# Single edits to a minibinder against an Aerococcus FeS cluster biogenesis domain-containing protein

The target is an FeS cluster biogenesis domain-containing protein from Aerococcus.

Target sequence: MKLFFTQKAIQQLQNLDRFHNICLTTSDETGHTSHRAYRSLVLQTNAPSFESFDEVLETHIGQIHVTTQALSMLGNDNRIDFDEFRQVFVLLTDDQMVDDNLYCIDH

Starting binder sequence: MSSYEYKERGEEYLKNERERRVFEEFLGFFRKLNELQQEIYKNPAFSDEEKDELFDLVVRIRRRAVDLFFAIAEAIVAQ

Here is the predicted structure of the unmutated complex.
């Protein structure tokens, strides 16, 4: 399993100073997302440390904490991109768009 | 409506100043929508359930704004 951030996604995180403590969770784990009726992935930045229940994915931008529930929603090759027009992150798994509105919650 | 699918059409719509200004207005709108979403997230006056409902509205507003952008852009090109 691999997680990759595109240059557009990296640029956006840098522009917003959101490059620390990045994790990937599900909407029902955050308690503050609009997707409770539909379980979806949430990108969290400047997040508090997660312990004991997280998987860690090594990426070219560092270690990304992924909860067990979020991990189950990923494919083999996962890519986080940024749609510069709509100003929203997107998630592709195995080259398929699986989330065209990936929430980014900054702490 | 990912950037991958939009790229060719978007570049064509940016040929003249009027089309460019509409694009920039929507870009500004999406940025402000993100700022509002973050403010809602941080506001302790909203319950978790209220935040969920408001975030769902933000998703729907973003999608409709994309529809509006294309409708305006197509009308400009047709002139």
């Amino acid at each position: 399993m691999k997680l990759f951030f595109t240059q557009k996604a990296i640029q956006q995180l840098q522009n917003l100073d959101r490059f620390h403590n990045i994790c990937l969770t599900t909407s029902d784990e955050t308690g503050h997302t609009s997707h409770r009726a539909y379980r979806s992935l949430v990108l969290q930045t400047n997040a508090p440390s997660f312990e004991s229940f997280d998987e860690v994915l090594e990426t070219h931008i560092g270690q990304i904490h992924v909860t067990t529930q979020a991990l189950s929603m990923l494919g083999n090759d996962n890519r986080i991109d940024f749609d510069e027009f709509r100003q929203v992150f997107v998630l592709l798994t195995d080259d398929q768009m699986v989330d065209d509105n990936l929430y980014c919650i900054d702490h | 409506m990912s950037s991958y699918e939009y790229k060719e059409r978007g570049e064509e719509y940016l040929k003249n100043e009027r089309e460019r200004r509409v694009f920039e207005e929507f870009l500004g709108f999406f940025r402000k929508l993100n700022e509002l979403q973050q403010e809602i997230y941080k506001n302790p006056a909203f319950s978790d359930e209220e935040k969920d409902e408001l975030f769902d509205l933000v998703v729907r507003i973003r999608r409709r704004a994309v529809d509006l952008f294309f409708a305006i852009a197509e009308a400009i090109v047709a002139q």

All structures are computed, and every change in binding is a prediction rather than a measurement.

## Round 1: F23Y

The edit F23Y adds a hydroxyl to a ring on the binder's first helix that rests against target F85. Predicted binding is improved, and the variant becomes the working design. Y23 meets the same target residue, so the contacts do not explain the gain.

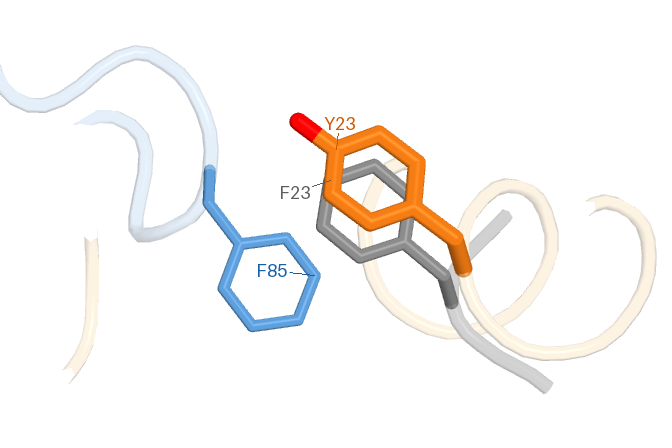
F23Y beside target F85, with the old side chain in gray, the new one in orange and the target in blue. Each close-up shows one of several predicted models, with close polar atoms joined by dashes; the description keeps to bonds found in a majority of the models.

## Round 2: E11Q

E11Q neutralizes a first-helix glutamate that has no lasting contact with the target. Predicted binding is essentially unchanged, and the edit is set aside. Q11 is equally uninvolved, which probably explains the indifference, although binder F55 loses contact with target H32.

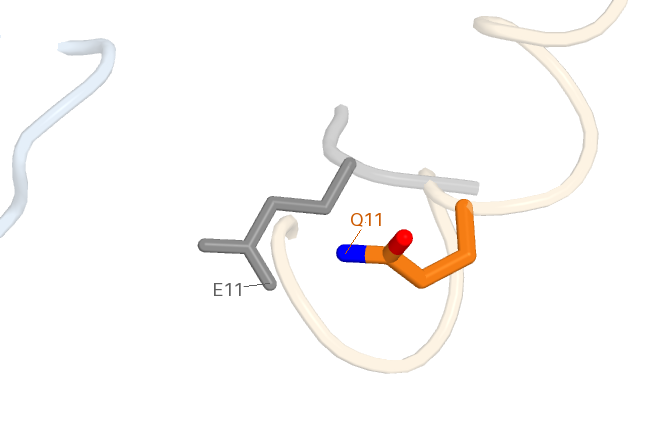
E11Q, with the old binder laid onto the new pose and no target residue near enough to draw.

## Round 3: R31K

On the first helix, R31 lies against target Q87, and R31K exchanges it for another positive residue. Predicted affinity holds about level, so R31 stays. Lysine preserves the contact, suggesting that arginine's guanidinium group is dispensable here.

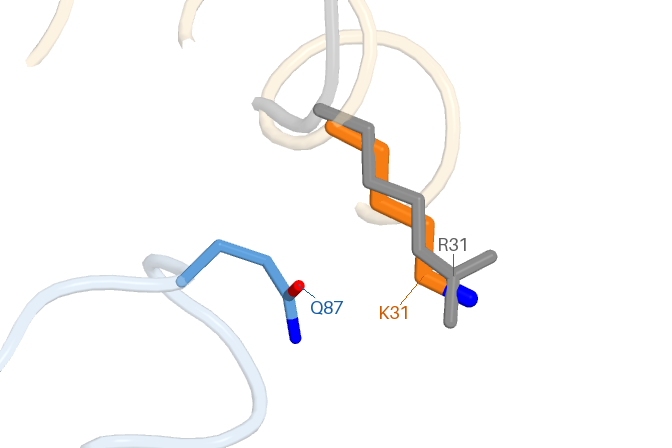
R31K next to target Q87.

## Round 4: K7Q

K7Q removes a first-helix positive charge that sits near the like charge of target K8. There is no appreciable change in predicted binding, and K7 is retained. Q7 only grazes target K8, F82, D83 and E84, and any relief of repulsion appears too small to matter.

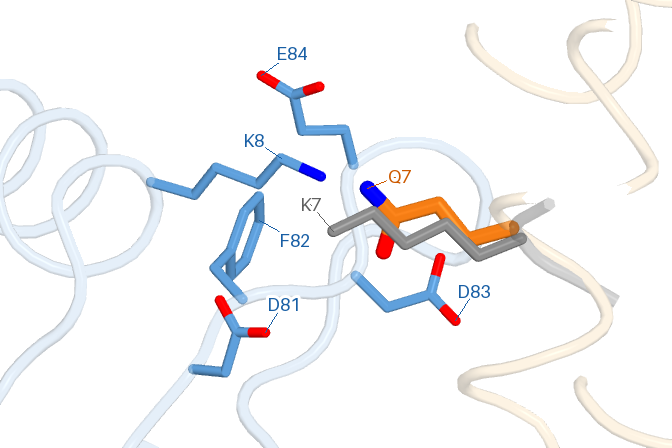
K7Q with target K8 and D81 through E84.

## Round 5: R62M

From the binder's second helix, R62 hydrogen-bonds to target N101 and the backbone of target R86, and leans on target V88. With R62M, predicted affinity falls sharply, and the edit is discarded. M62 merely brushes target N101, and binder Q38 loses its hydrogen bond to the backbone of target D106. Methionine is long, but its side chain cannot donate hydrogen bonds, a likely cause of the loss.

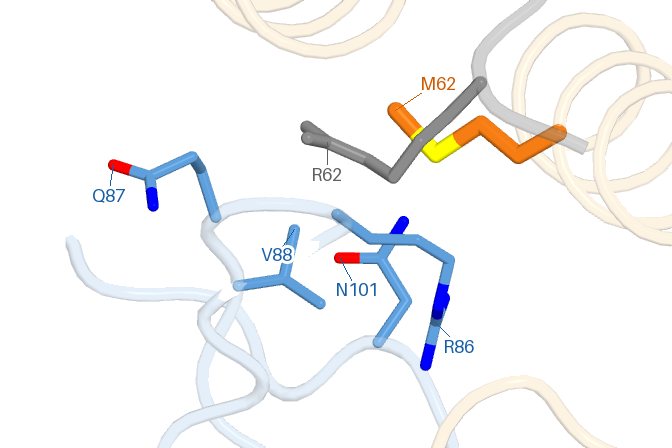
R62M among target R86, Q87, V88 and N101.

## Round 6: R63S

R63S shortens the adjacent second-helix arginine, which forms a salt bridge with target D100. Predicted binding is about the same, leaving the working design as it is. S63 has no persistent partner, and binder R62 loses its bond to target N101. Neither interaction seems essential, so the value of R62 may lie chiefly with target R86 and V88.

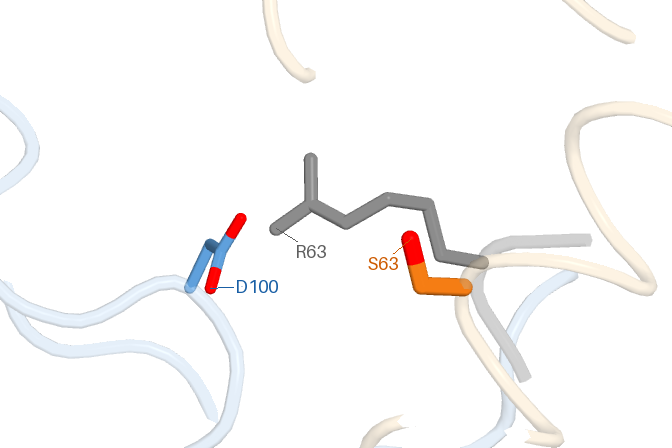
R63S and target D100.

## Round 7: V59A

V59A trims a second-helix valine in glancing contact with target N101 and Y103. The edit is predicted to stabilize the complex and is carried forward. A59 makes the same light contacts, while binder F55 gains target I105, binder E53 gains target H35, and binder R62 gives up its bond to target N101. The smaller side chain may let its neighbors settle against the target.

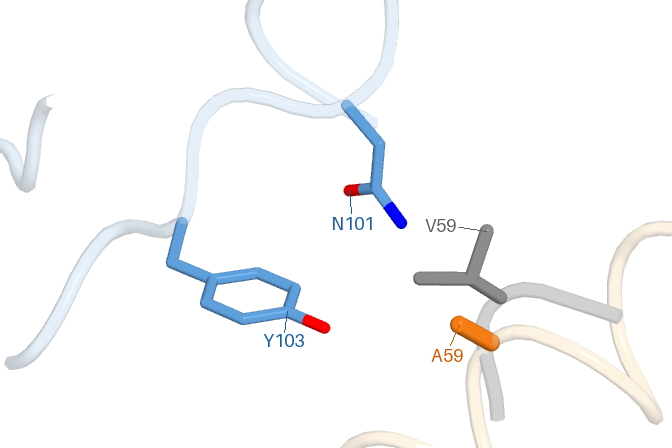
V59A facing target N101 and Y103.

## Round 8: K7F

In the working design, binder K7 now forms a salt bridge with target D81 while remaining near target K8. K7F leaves predicted affinity about where it is and is not adopted. F7 rests on target F85, so a nonpolar contact may simply offset the lost salt bridge.

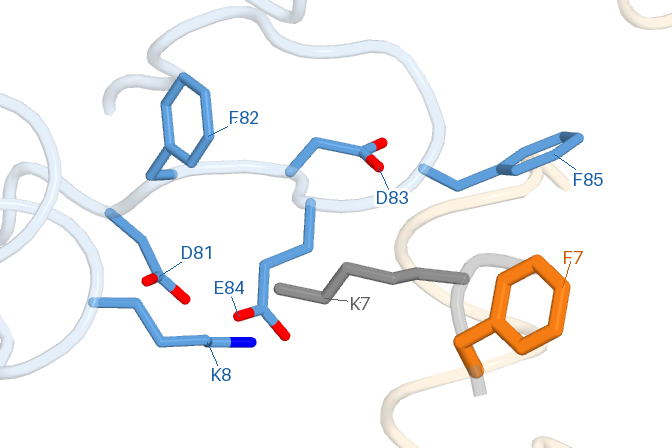
K7F with target K8 and D81 through F85.

## Round 9: K7H

K7H replaces the same lysine, the partner of target D81, with a polar ring. Predicted binding is again largely unchanged, and K7 remains. H7 touches target E84 and hydrogen-bonds to the backbone of target F85. Since glutamine, phenylalanine and histidine all fare like lysine, this position probably contributes little.

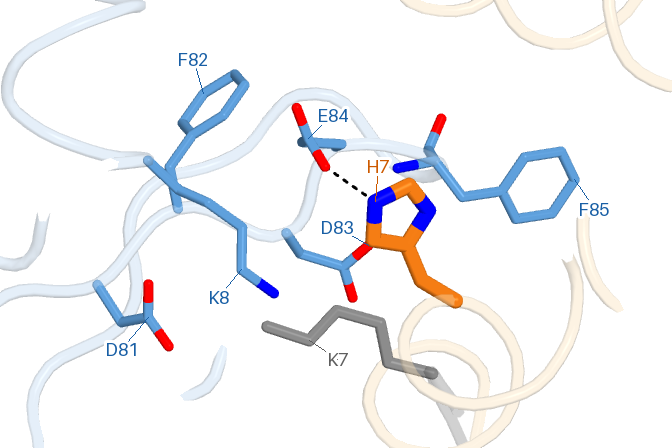
K7H with target K8 and D81 through F85.

## Round 10: G28P

G28P puts proline into the first helix in place of a glycine with no regular target partner. Predicted binding is weaker, and the edit is dropped. P28 also lacks a partner, but binder F26 and L27 both lose target F85. Proline cannot donate a helical backbone hydrogen bond and probably distorts the turn that presents them.

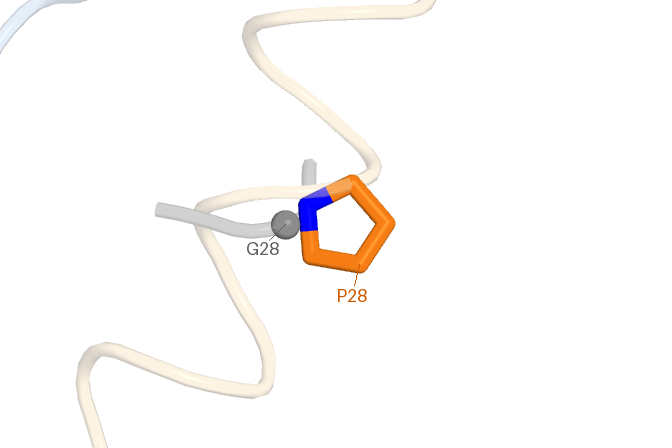
G28P, with no target residue close enough to be shown.

## Round 11: L27V

L27V places a shorter, β-branched side chain where the first helix meets target F85 and Q87. Predicted affinity rises, and V27 joins the working design. Valine keeps both partners, while binder D48 loses target G31. It may fit more comfortably, but the contacts alone do not account for the improvement.

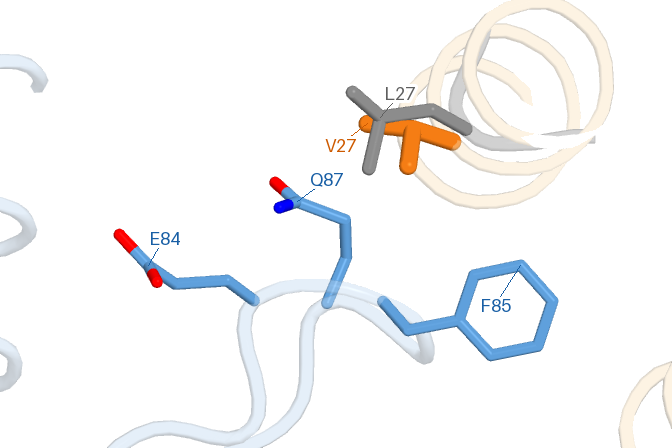
L27V near target E84, F85 and Q87.

## Round 12: F30Q

The first-helix ring of F30 lies across target F85, R86 and Q87, and F30Q substitutes a polar amide. Predicted binding is reduced, so F30 is kept. Q30 still reaches target R86 and Q87, but both it and binder V27 lose target F85. A broad nonpolar face seems to suit this patch better.

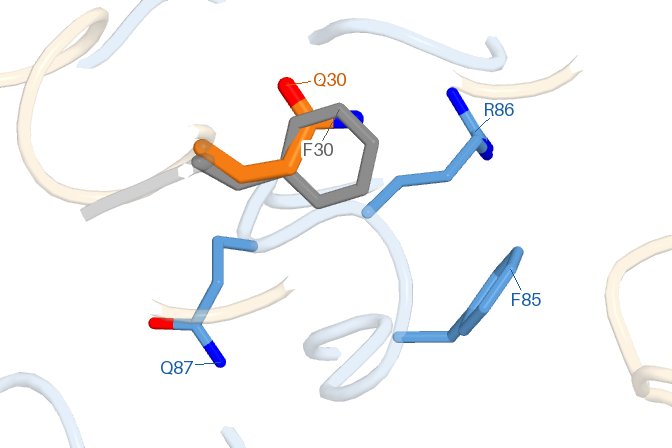
F30Q against target F85, R86 and Q87.

## Round 13: D52S

D52S removes a second-helix negative charge that now only skims target G31, H32 and T33. The effect on predicted binding is negligible, and D52 stays. S52 hydrogen-bonds to the backbone of target T33, perhaps without net gain because such a bond replaces one to water.

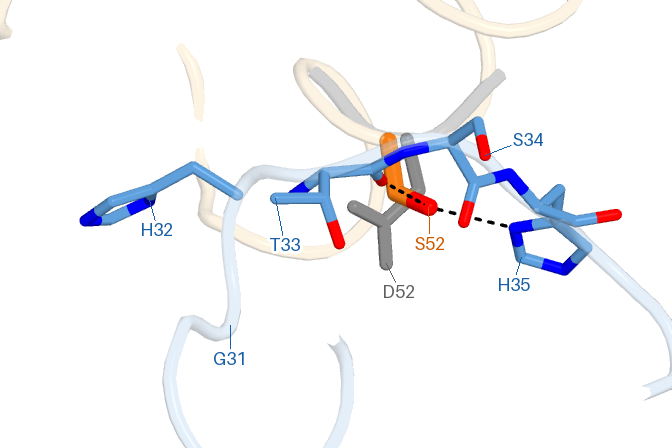
D52S alongside target G31 through H35.

## Round 14: R31Q

R31Q takes the charge from binder R31, which at this stage both touches and hydrogen-bonds to target Q87. Predicted affinity scarcely moves, and the edit is not retained. Q31 reproduces both interactions. Together with R31K, this suggests that a long polar side chain suffices, charged or not.

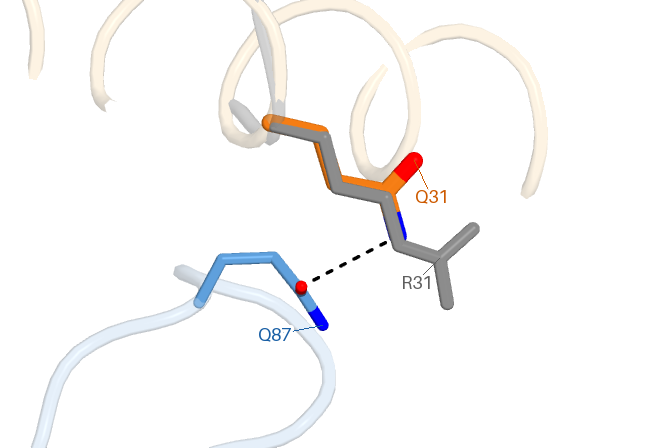
R31Q next to target Q87.

## Round 15: Y41N

Y41N puts a small amide in place of a first-helix ring that contacts target H32, I105 and H107. Predicted binding is roughly unchanged, and Y41 remains. N41 makes only faint contact with target I105 and D106. New interactions elsewhere, including a bond from the backbone of binder F55 to target Y103, may compensate.

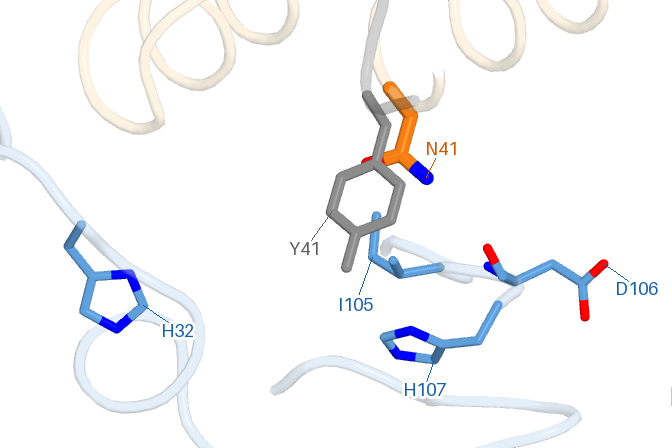
Y41N with target H32, I105, D106 and H107.

## Round 16: F55Q

On the second helix, F55 sits against target H32, Y103 and I105. F55Q is predicted to destabilize the complex and is left out. Q55 keeps only target Y103, to which its backbone also hydrogen-bonds. That bond apparently cannot replace the ring's wider coverage.

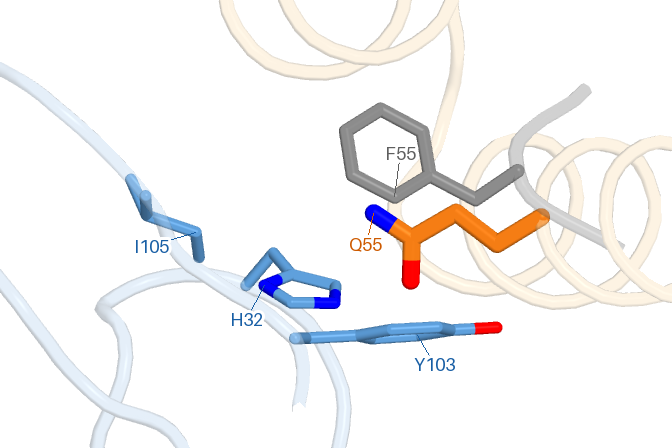
F55Q among target H32, Y103 and I105.

## Round 17: F30D

F30D swaps the binder ring covering target F85, R86 and Q87 for a short carboxylate. Predicted binding is far weaker, and the working design keeps F30. The variant cannot be placed reliably on the target, so its contacts are unknown. Aspartate probably adds the cost of burying a charge to the loss of the ring already seen with glutamine.

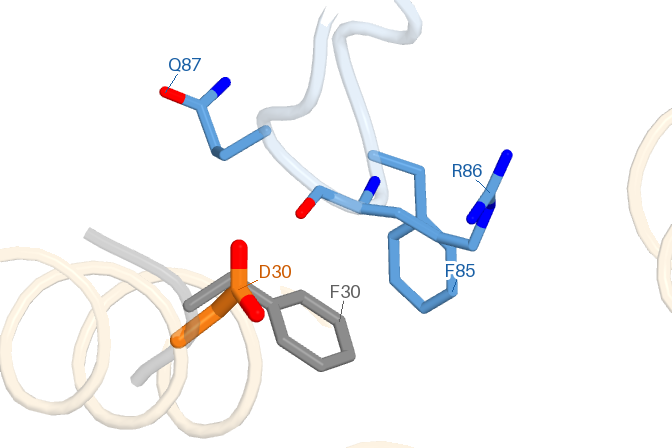
F30D laid onto the earlier design's pose, with target F85, R86 and Q87.

## Round 18: F55N

F55N replaces the binder ring that spans target H32, Y103 and I105 with a short amide. Predicted affinity falls, and the edit is not kept. N55 touches only target Y103, as glutamine does, supporting the inference that this site needs nonpolar bulk.

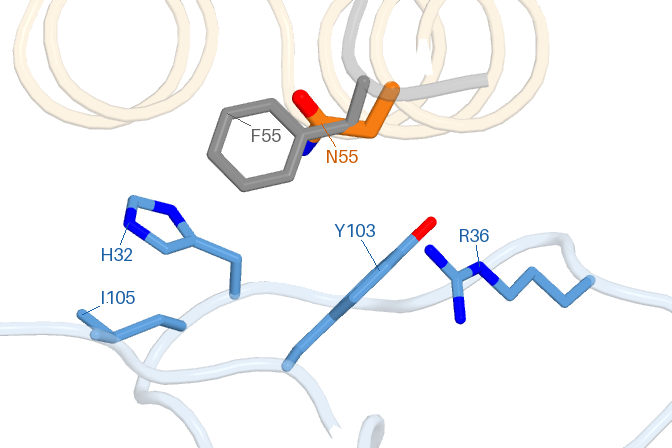
F55N with target H32, R36, Y103 and I105.

## The final design and what the predictions favor

The best design carries F23Y, L27V and V59A. Its modelled interface is confident, and its predicted binding is much stronger than that of the starting binder.

Final sequence: MSSYEYKERGEEYLKNERERRVYEEFVGFFRKLNELQQEIYKNPAFSDEEKDELFDLVARIRRRAVDLFFAIAEAIVAQ

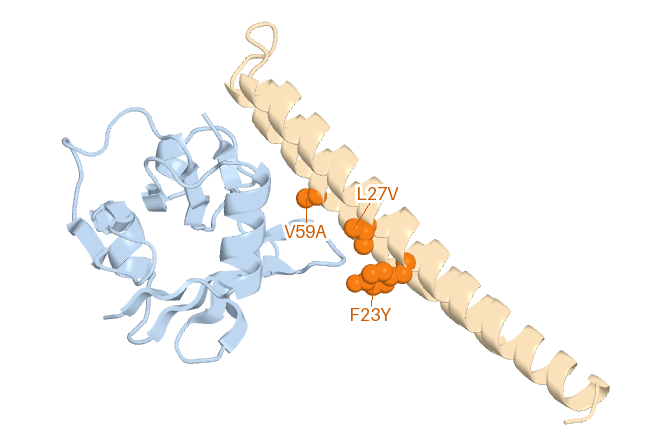
The whole final complex, with the target in pale blue, the binder in pale orange and the side chains that differ from the start as orange spheres.

The predictions favor a binder that surrounds target F85 with aromatic and aliphatic side chains, here Y23, F26, V27, F30 and F69. Within this cluster, tyrosine is preferred to phenylalanine at 23 and valine to leucine at 27, while F26 and F69 are untested. The clearest anchors are binder F30 over target F85 to Q87, binder F55 across target H32, Y103 and I105, and binder R62 at the backbone of target R86. Positions 30 and 55 appear to need large nonpolar rings, and 62 a long hydrogen-bond donor. Between the second-helix anchors, alanine is favored over valine at 59.

Binder N34 and Q38 also hydrogen-bond to the target backbone, though no edit tests them. Binder positions 7, 11, 31, 41, 52 and 63 tolerate the replacements tried, and a new hydrogen bond at 7 or 52 brings no predicted gain. The predictions argue against polar or charged replacements at 30, amides at 55, loss of the hydrogen-bonding side chain at 62, and proline in the helical stretch that faces target F85.